# A minibinder at the aromatic face of a carbohydrate-binding module

A tryptophan on a β-strand, set in a stretch rich in asparagine, was the most distinctive residue of this site. Its indole ring offered a broad surface for packing and an NH group for hydrogen bonding. The target was a carbohydrate binding module family 25 domain-containing protein from Bacillota, possibly just one domain of it, and the binder was a helical miniprotein of 87 residues.

Target sequence: MYHHGWSDSQKGVHVKSLSPDGKDITIIYNGLLDKSGASQVFLHAGFGDPANWRIVDDYRMQRTPEGWKKTLNMEDSTLTFCFRDAANNWDNNNGYNWTYKIT

Starting binder: PAEIYAKFNIQAARNLVEGKVDMPVSSIAYQLRVMIENFREHKRDSEAGRKAIREMIEMLKKVLKESENEELKEVIREAIEELEKLL

Folding the sequences together gives this model.
């Protein structure tokens, strides 16, 4: 595990860096939606300045024993993200989202 | 779990529309649209669900009155209109 990753264990969000430069990451989610029995979780993610996201996408996450996972290659130095389920419930950190930065 | 989601959605929406988060208005609008679709699909057929819709509308109207962000106010107005159609 490289030094760029972090965990928000109380909210069930973990970011693991797979590379020394921090550009390959895995996001693991086992928070509110998972604990509530969601059948599918989507990662809602935007790259770039949080005030002006350049690349925004929804990624289907894979269920694993550790939680819901998605592996990404960073398209910018900052990623802002949250989660939704198939019924369109959000877990967006009470609106604040989560942020991962390479620097 | 349904009451937890309704409470969470209303508080999250309030934080988004009060400008407490550093997000583009387009991203705020997207998250509100997803919340409205949840209400449309899951909250219309019960008294508790309709009460949650009315509570969201009431919160949005209060924030609209106090907001100084014209772009965000337009997003709030549109969300109120869409939510009112569900009642």
């Amino acid at each position: 595990m490289y030094h760029h990753g972090w965990s928000d264990s109380q909210k069930g969000v973990h970011v693991k860096s797979l590379s020394p430069d921090g550009k390959d990451i895995t996001i693991i989610y086992n928070g509110l939606l998972d604990k509530s029995g969601a059948s599918q979780v989507f990662l809602h993610a935007g790259f770039g300045d949080p005030a002006n996201w350049r690349i925004v996408d929804d990624y289907r996450m894979q269920r694993t024993p550790e939680g819901w996972k998605k592996t990404l290659n960073m398209e910018d130095s900052t990623l802002t993200f949250c989660f939704r389920d198939a019924a369109n419930n959000w877990d967006n950190n009470n609106g604040y989202n989560w942020t991962y930065k390479i620097t | 779990p349904a009451e937890i989601y309704a409470k969470f959605n209303i508080q999250a929406a309030r934080n988004l529309v009060e400008g407490k988060v550093d997000m583009p208005v387009s991203s705020i609008a997207y998250q509100l649209r997803v919340m409205i679709e949840n209400f449309r699909e899951h909250k219309r057929d019960s008294e508790a669900g309709r009460k949650a819709i009315r509570e969201m509308i009431e919160m949005l109207k209060k924030v609209l009155k106090e907001s100084e962000n014209e772009e965000l106010k337009e997003v709030i107005r549109e969300a109120i209109e869409e939510l009112e159609k569900l009642l």

All structures and shifts in binding described here were predicted by computation, not observed in experiments. Each mutant was made from the running best and compared with it. At first that was the starting binder, which could not be placed reliably on the target.

## The binder's helices and connecting loop

Tyr30→Ala, in the binder's second helix, lowered computed binding. It cut an aromatic side chain down to a methyl group, but neither design had a dependable pose, so the loss could not be traced to a contact.

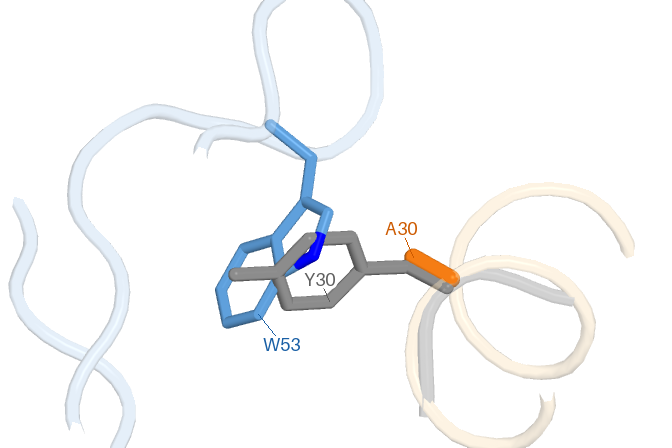
Tyr30→Ala near target Trp53, with the old binder laid onto the new pose, the old side chain gray, the new one orange and target residues blue. Only one of the repeated predictions is pictured each time, with dashes for its possible hydrogen bonds; a bond that most other predictions lack is treated as absent in the text.

Met23→Lys, in the loop between the binder's first two helices, was disfavored by the calculation. A flexible nonpolar side chain became a charged one, in surroundings too uncertain to explain the result.

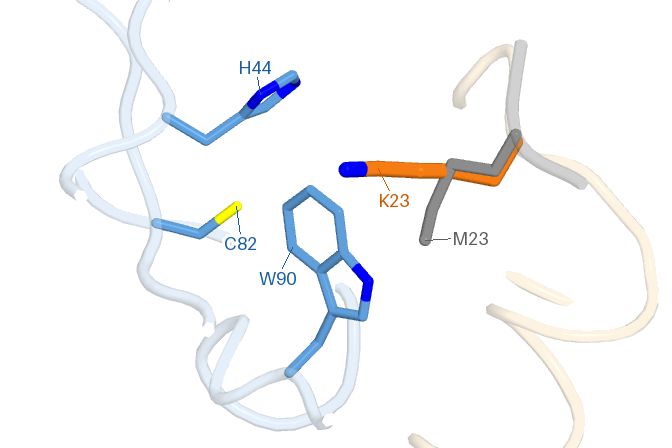
Met23→Lys with target His44, Cys82 and Trp90, the old binder laid onto the new pose.

Asp22→Gly, in the same loop, left predicted affinity about the same. Removing a negative charge and freeing the backbone did not settle the binder on the target, and the change was not kept.

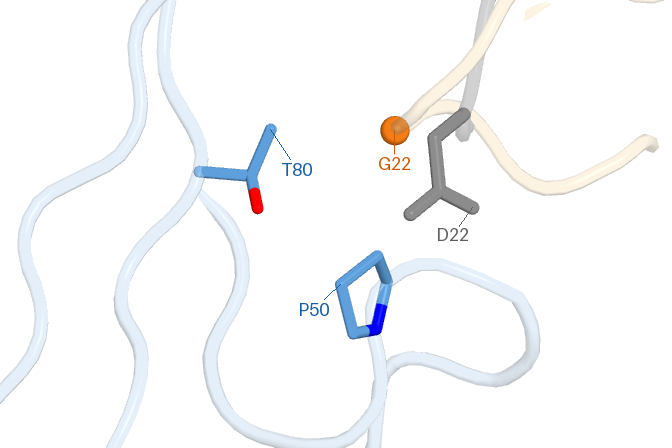
Asp22→Gly with target Pro50 and Thr80, the old binder superimposed on the new pose.

Met35→Phe, in the second helix, was expected to hurt. Phenylalanine is nonpolar like methionine, though bulkier and stiffer, but there were no trustworthy contacts to show whether that mattered.

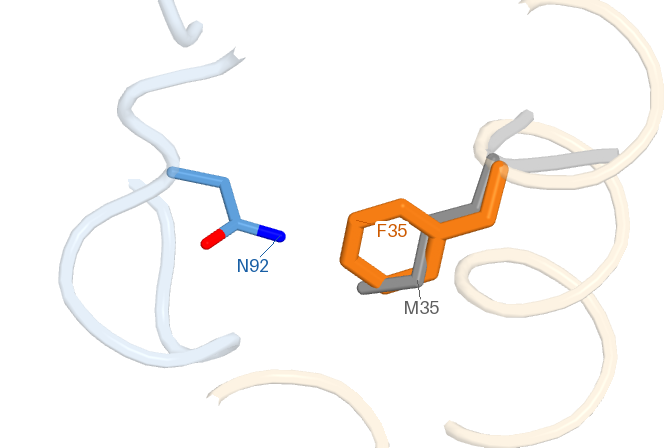
Met35→Phe with target Asn92, the old binder laid onto the new pose.

With Tyr5→Gln + Asn15→Gln, both in the first helix, predicted affinity decreased. The placement remained uncertain, and neither change could be blamed separately. The starting binder was still the running best.

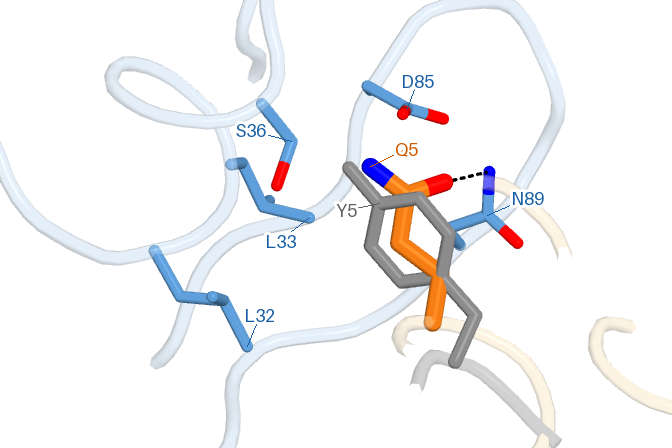
Tyr5→Gln with target Leu32, Leu33, Ser36, Asp85 and Asn89.

## The second helix and the target's strands

Ser27→Glu + Val34→Ser raised computed binding greatly, and this mutant became the running best. The binder now took a well-defined position. Its Glu27 hydrogen-bonded to target His44 and lay against both that ring and target Trp53. Two helical turns along, Ser34 rested on target Trp90, the strand tryptophan, and hydrogen-bonded to it and to target Asn88. Glutamate reaches farther than serine, and serine has a hydroxyl that valine lacks, but this mutant alone could not divide the credit.

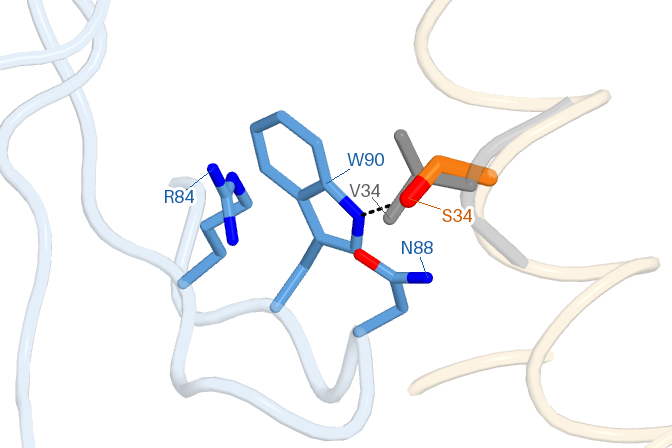
Val34→Ser with target Arg84, Asn88 and Trp90.

Tyr30→Gln + Ser34→Thr was strongly disfavored by the calculation. Binder Tyr30 had packed against target His44 and Trp90 and hydrogen-bonded to target Asp58, whereas the mutant could no longer be positioned with confidence. Losing the ring may have removed useful packing, or threonine's extra methyl may have crowded the space that serine filled.

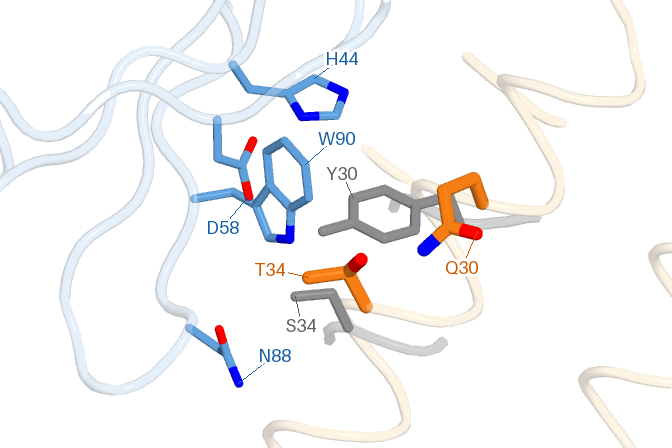
Tyr30→Gln + Ser34→Thr with target His44, Asp58, Asn88 and Trp90.

The reversion Glu27→Ser decreased predicted affinity, so glutamate stayed. Serine lost the contacts with target His44 and only grazed Trp53. Elsewhere, binder Val21 left target Gly95, while Ser34 gained packing against target Asn88. Glutamate's reach to the histidine therefore seemed useful. This mutant also differed from the start only by Val34→Ser, yet had a defined pose, suggesting that this change sufficed to seat the binder.

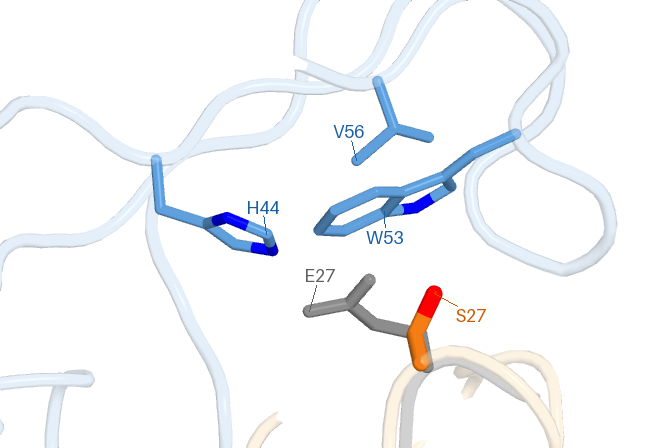
Glu27→Ser with target His44, Trp53 and Val56.

Ser34→Asn sent computed binding down sharply. Asparagine still touched target Asn88 and Trp90, but made neither of serine's hydrogen bonds. Polarity alone was apparently insufficient: the position seemed to call for a small group holding a hydroxyl at just the distance of those partners.

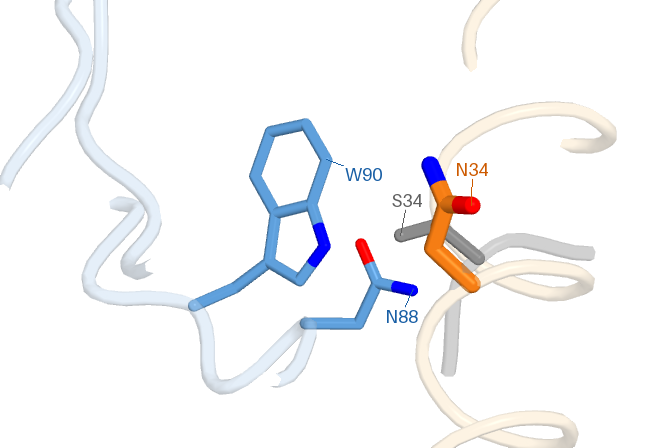
Ser34→Asn with target Asn88 and Trp90.

Gln31→Tyr + Ser34→Arg was expected to hurt severely. Binder Gln31 had lain against target Trp90 and hydrogen-bonded to Asn92, and with both changes no reliable pose remained. Two larger side chains may have overfilled the space around the indole, although their separate effects were unknown.

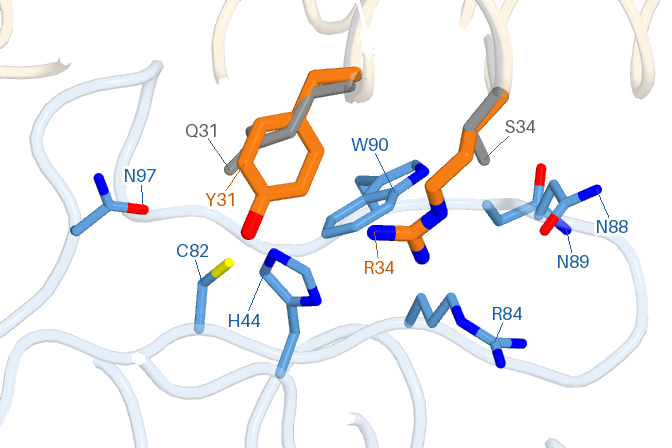
Gln31→Tyr + Ser34→Arg laid onto the earlier design's pose, with target residues including His44, Arg84, Asn88 and Trp90.

## The target's helical edge and the surroundings of Trp90

Tyr5→Leu, in the binder's first helix, increased predicted affinity and was carried forward. Tyrosine had contacted Leu33 and Ser36 in a helical part of the target. Leucine kept Ser36 and met target Leu32 and Asn89 in place of Leu33. Its compact, branched shape plausibly fitted better where that helix adjoined the strand.

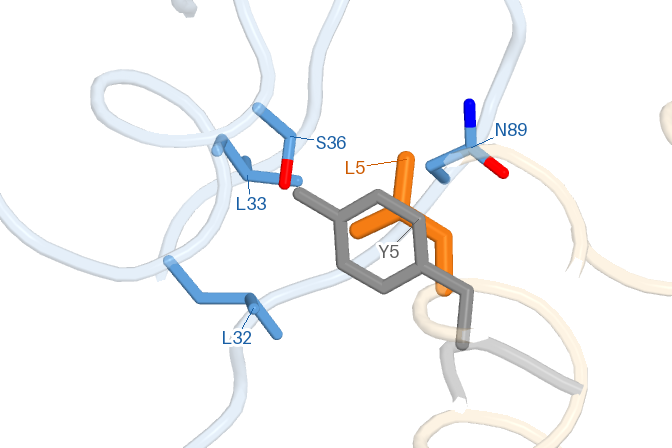
Tyr5→Leu with target Leu32, Leu33, Ser36 and Asn89.

Farther along the first helix, Asn15→Lys caused a large fall in computed binding. Asparagine had hydrogen-bonded to the backbone of target Asn94 and packed against Asn94 and Tyr96, both in a loop. With lysine, the binder's placement became uncertain. A long, charged side chain was probably a poor substitute for a short amide so close to the target's main chain.

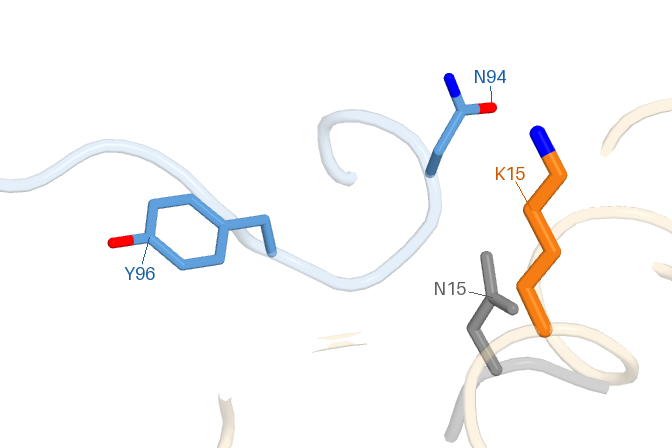
Asn15→Lys with target Asn94 and Tyr96.

Met35→Lys, in the second helix, greatly decreased predicted affinity. Methionine had rested on target Trp90, while lysine found no lasting contact, and the hydrogen bond from binder Asn9 to the Trp90 backbone disappeared too. Along with the earlier phenylalanine result, obtained without a settled pose, this suggested a preference for a side chain both nonpolar and pliable.

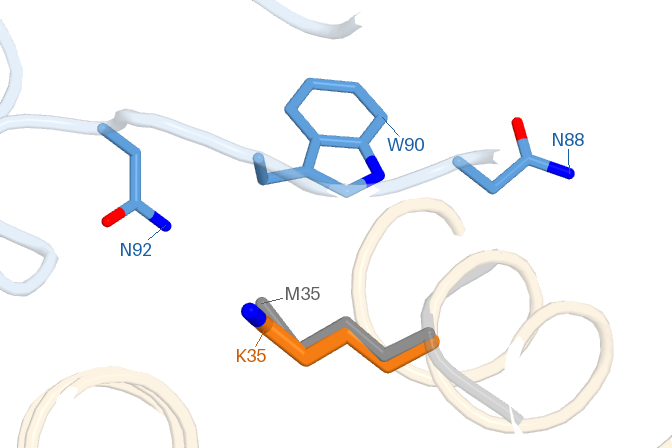
Met35→Lys with target Asn88, Trp90 and Asn92.

## The connecting loop and the face of the first helix

Asp22→Pro was favored by the calculation and entered the running best. Aspartate had packed against target Ala51, but with its negative charge close to that of target Asp49. Proline only brushed target Pro50 and Ala51, so relief of repulsion or a stiffer binder loop was a likelier cause than added packing. Glycine had also removed the charge, without benefit, though it lacks proline's rigidity and was tried before the binder had a defined position.

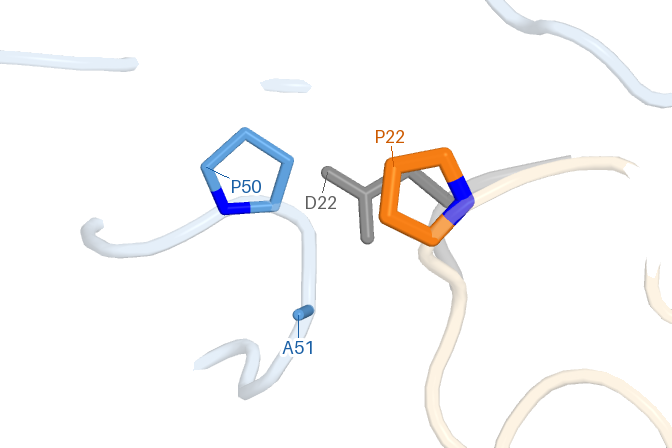
Asp22→Pro with target Pro50 and Ala51.

Phe8→Asn, in the first helix, left computed binding essentially level and was not retained. Asparagine preserved the contact with target Leu32 and added a hydrogen bond to the Trp90 backbone. Binder Asn9 gained a bond to the backbone of target Asn88 but lost its packing against Trp90, and binder Asn15 gained packing against target Asn94. The new contacts may simply have offset the lost ones.

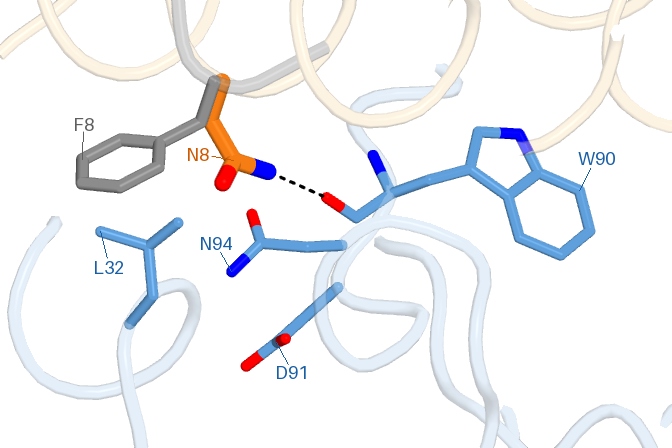
Phe8→Asn with target Leu32, Trp90, Asp91 and Asn94.

With Leu16→Met, also in the first helix, computed binding went up, giving a new running best. Leucine had sat against target Gly95, whereas methionine made only glancing contact with Gly95 and Asn92. Binder Met23 came to rest on Gly95, and binder Pro24 lost contact with target Asn52. The loop may have settled differently, but the contacts did not clearly explain the gain.

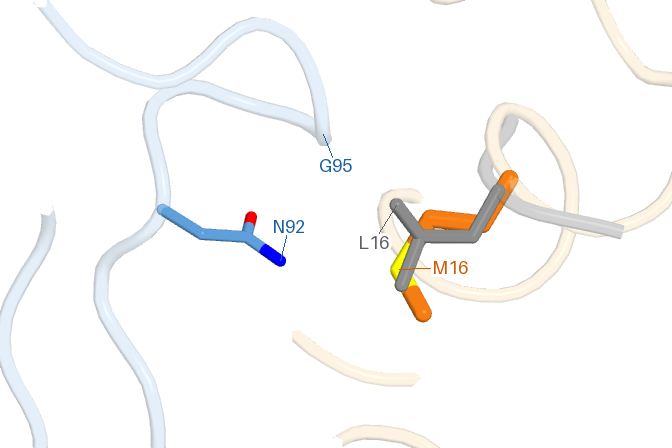
Leu16→Met with target Asn92 and Gly95.

Pro1→Leu + Phe8→Trp made no appreciable difference to predicted affinity, and neither change was kept. The binder's first residue still touched target Ser36, and its residue 8 still touched target Leu32. The larger side chains found no new partners.

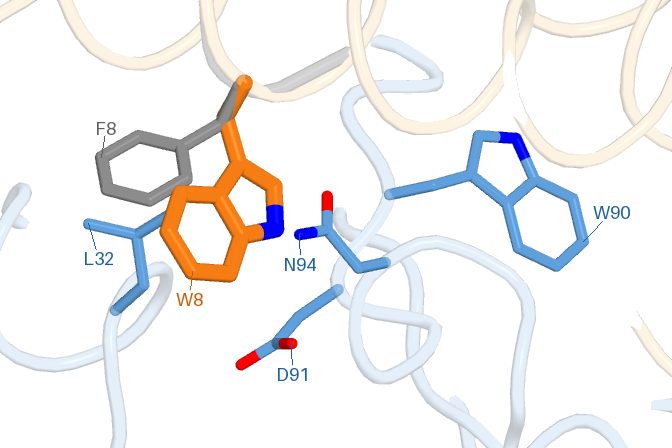
Phe8→Trp with target Leu32, Trp90, Asp91 and Asn94.

Ala12→Leu, in the first helix, was disfavored by the calculation. Alanine had contacted target Asn94, and leucine reached Trp90 and Asn92 as well. Binder Asn15 gained packing against Asn94, while binder Asn9 gained a hydrogen bond to target Asn89 but no longer lay against Trp90. The extra bulk may have disturbed an already close fit, despite touching more of the target.

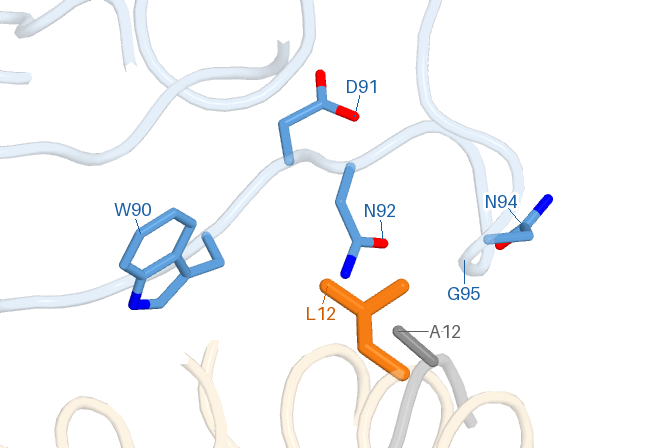
Ala12→Leu with target Trp90, Asp91, Asn92, Asn94 and Gly95.

Met23→Thr, in the connecting loop, was expected neither to help nor to hurt, and methionine stayed. Threonine traded packing against target Gly95 for hydrogen bonds to its backbone and to target Asn97, while binder Met16 gained packing against Gly95. The position seemed to accept either neutral side chain, although lysine had been disfavored in the starting binder.

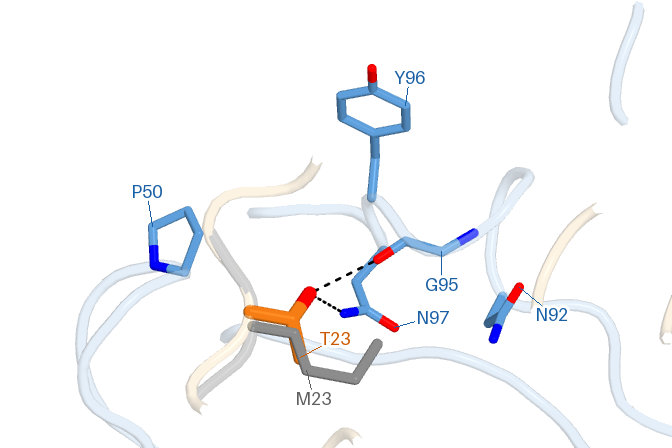
Met23→Thr with target Pro50, Asn92, Gly95, Tyr96 and Asn97.

## The interface as a whole

The best design overall carried Tyr5→Leu + Leu16→Met + Asp22→Pro + Ser27→Glu + Val34→Ser. Its predicted binding was far better than that of the start, and its interface was modelled with confidence.

Final binder: PAEILAKFNIQAARNMVEGKVPMPVSEIAYQLRSMIENFREHKRDSEAGRKAIREMIEMLKKVLKESENEELKEVIREAIEELEKLL

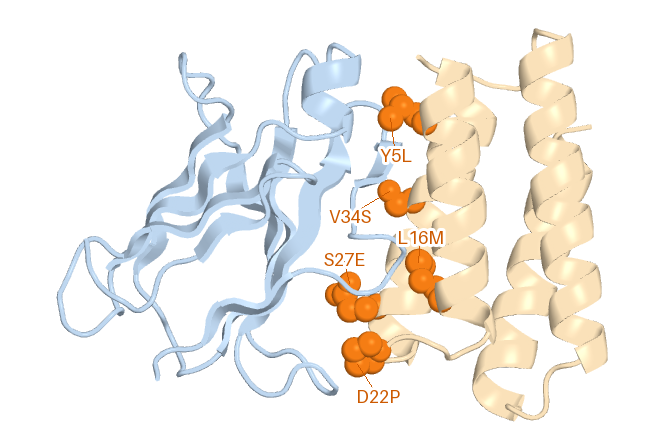
The final complex, with the target pale blue, the binder pale orange and the side chains that differ from the start shown as orange spheres.

The predictions favored a binder that surrounded target Trp90, here with Asn9, Tyr30, Gln31, Ser34 and Met35. The clearest preferences were for a small hydroxyl side chain at position 34, bonding to target Asn88 and Trp90, and a flexible nonpolar one at 35. Evidence for a ring at 30 and an amide at 31 was less direct, coming from paired changes or uncertain poses. On either side, the calculation favored glutamate at 27, reaching target His44 and Trp53, and a short amide at 15, meeting the backbone of target Asn94. Binder Asn38 and His42 extended the interface toward target Ala87 but were never varied.

Toward the edges, the predictions favored leucine at binder position 5, methionine at 16 and proline at 22, while positions 8 and 23 tolerated the neutral alternatives tried. They argued against lysine at 15, 23 or 35, a longer side chain at 34, added bulk at 12 and, more tentatively, a negative charge beside target Asp49.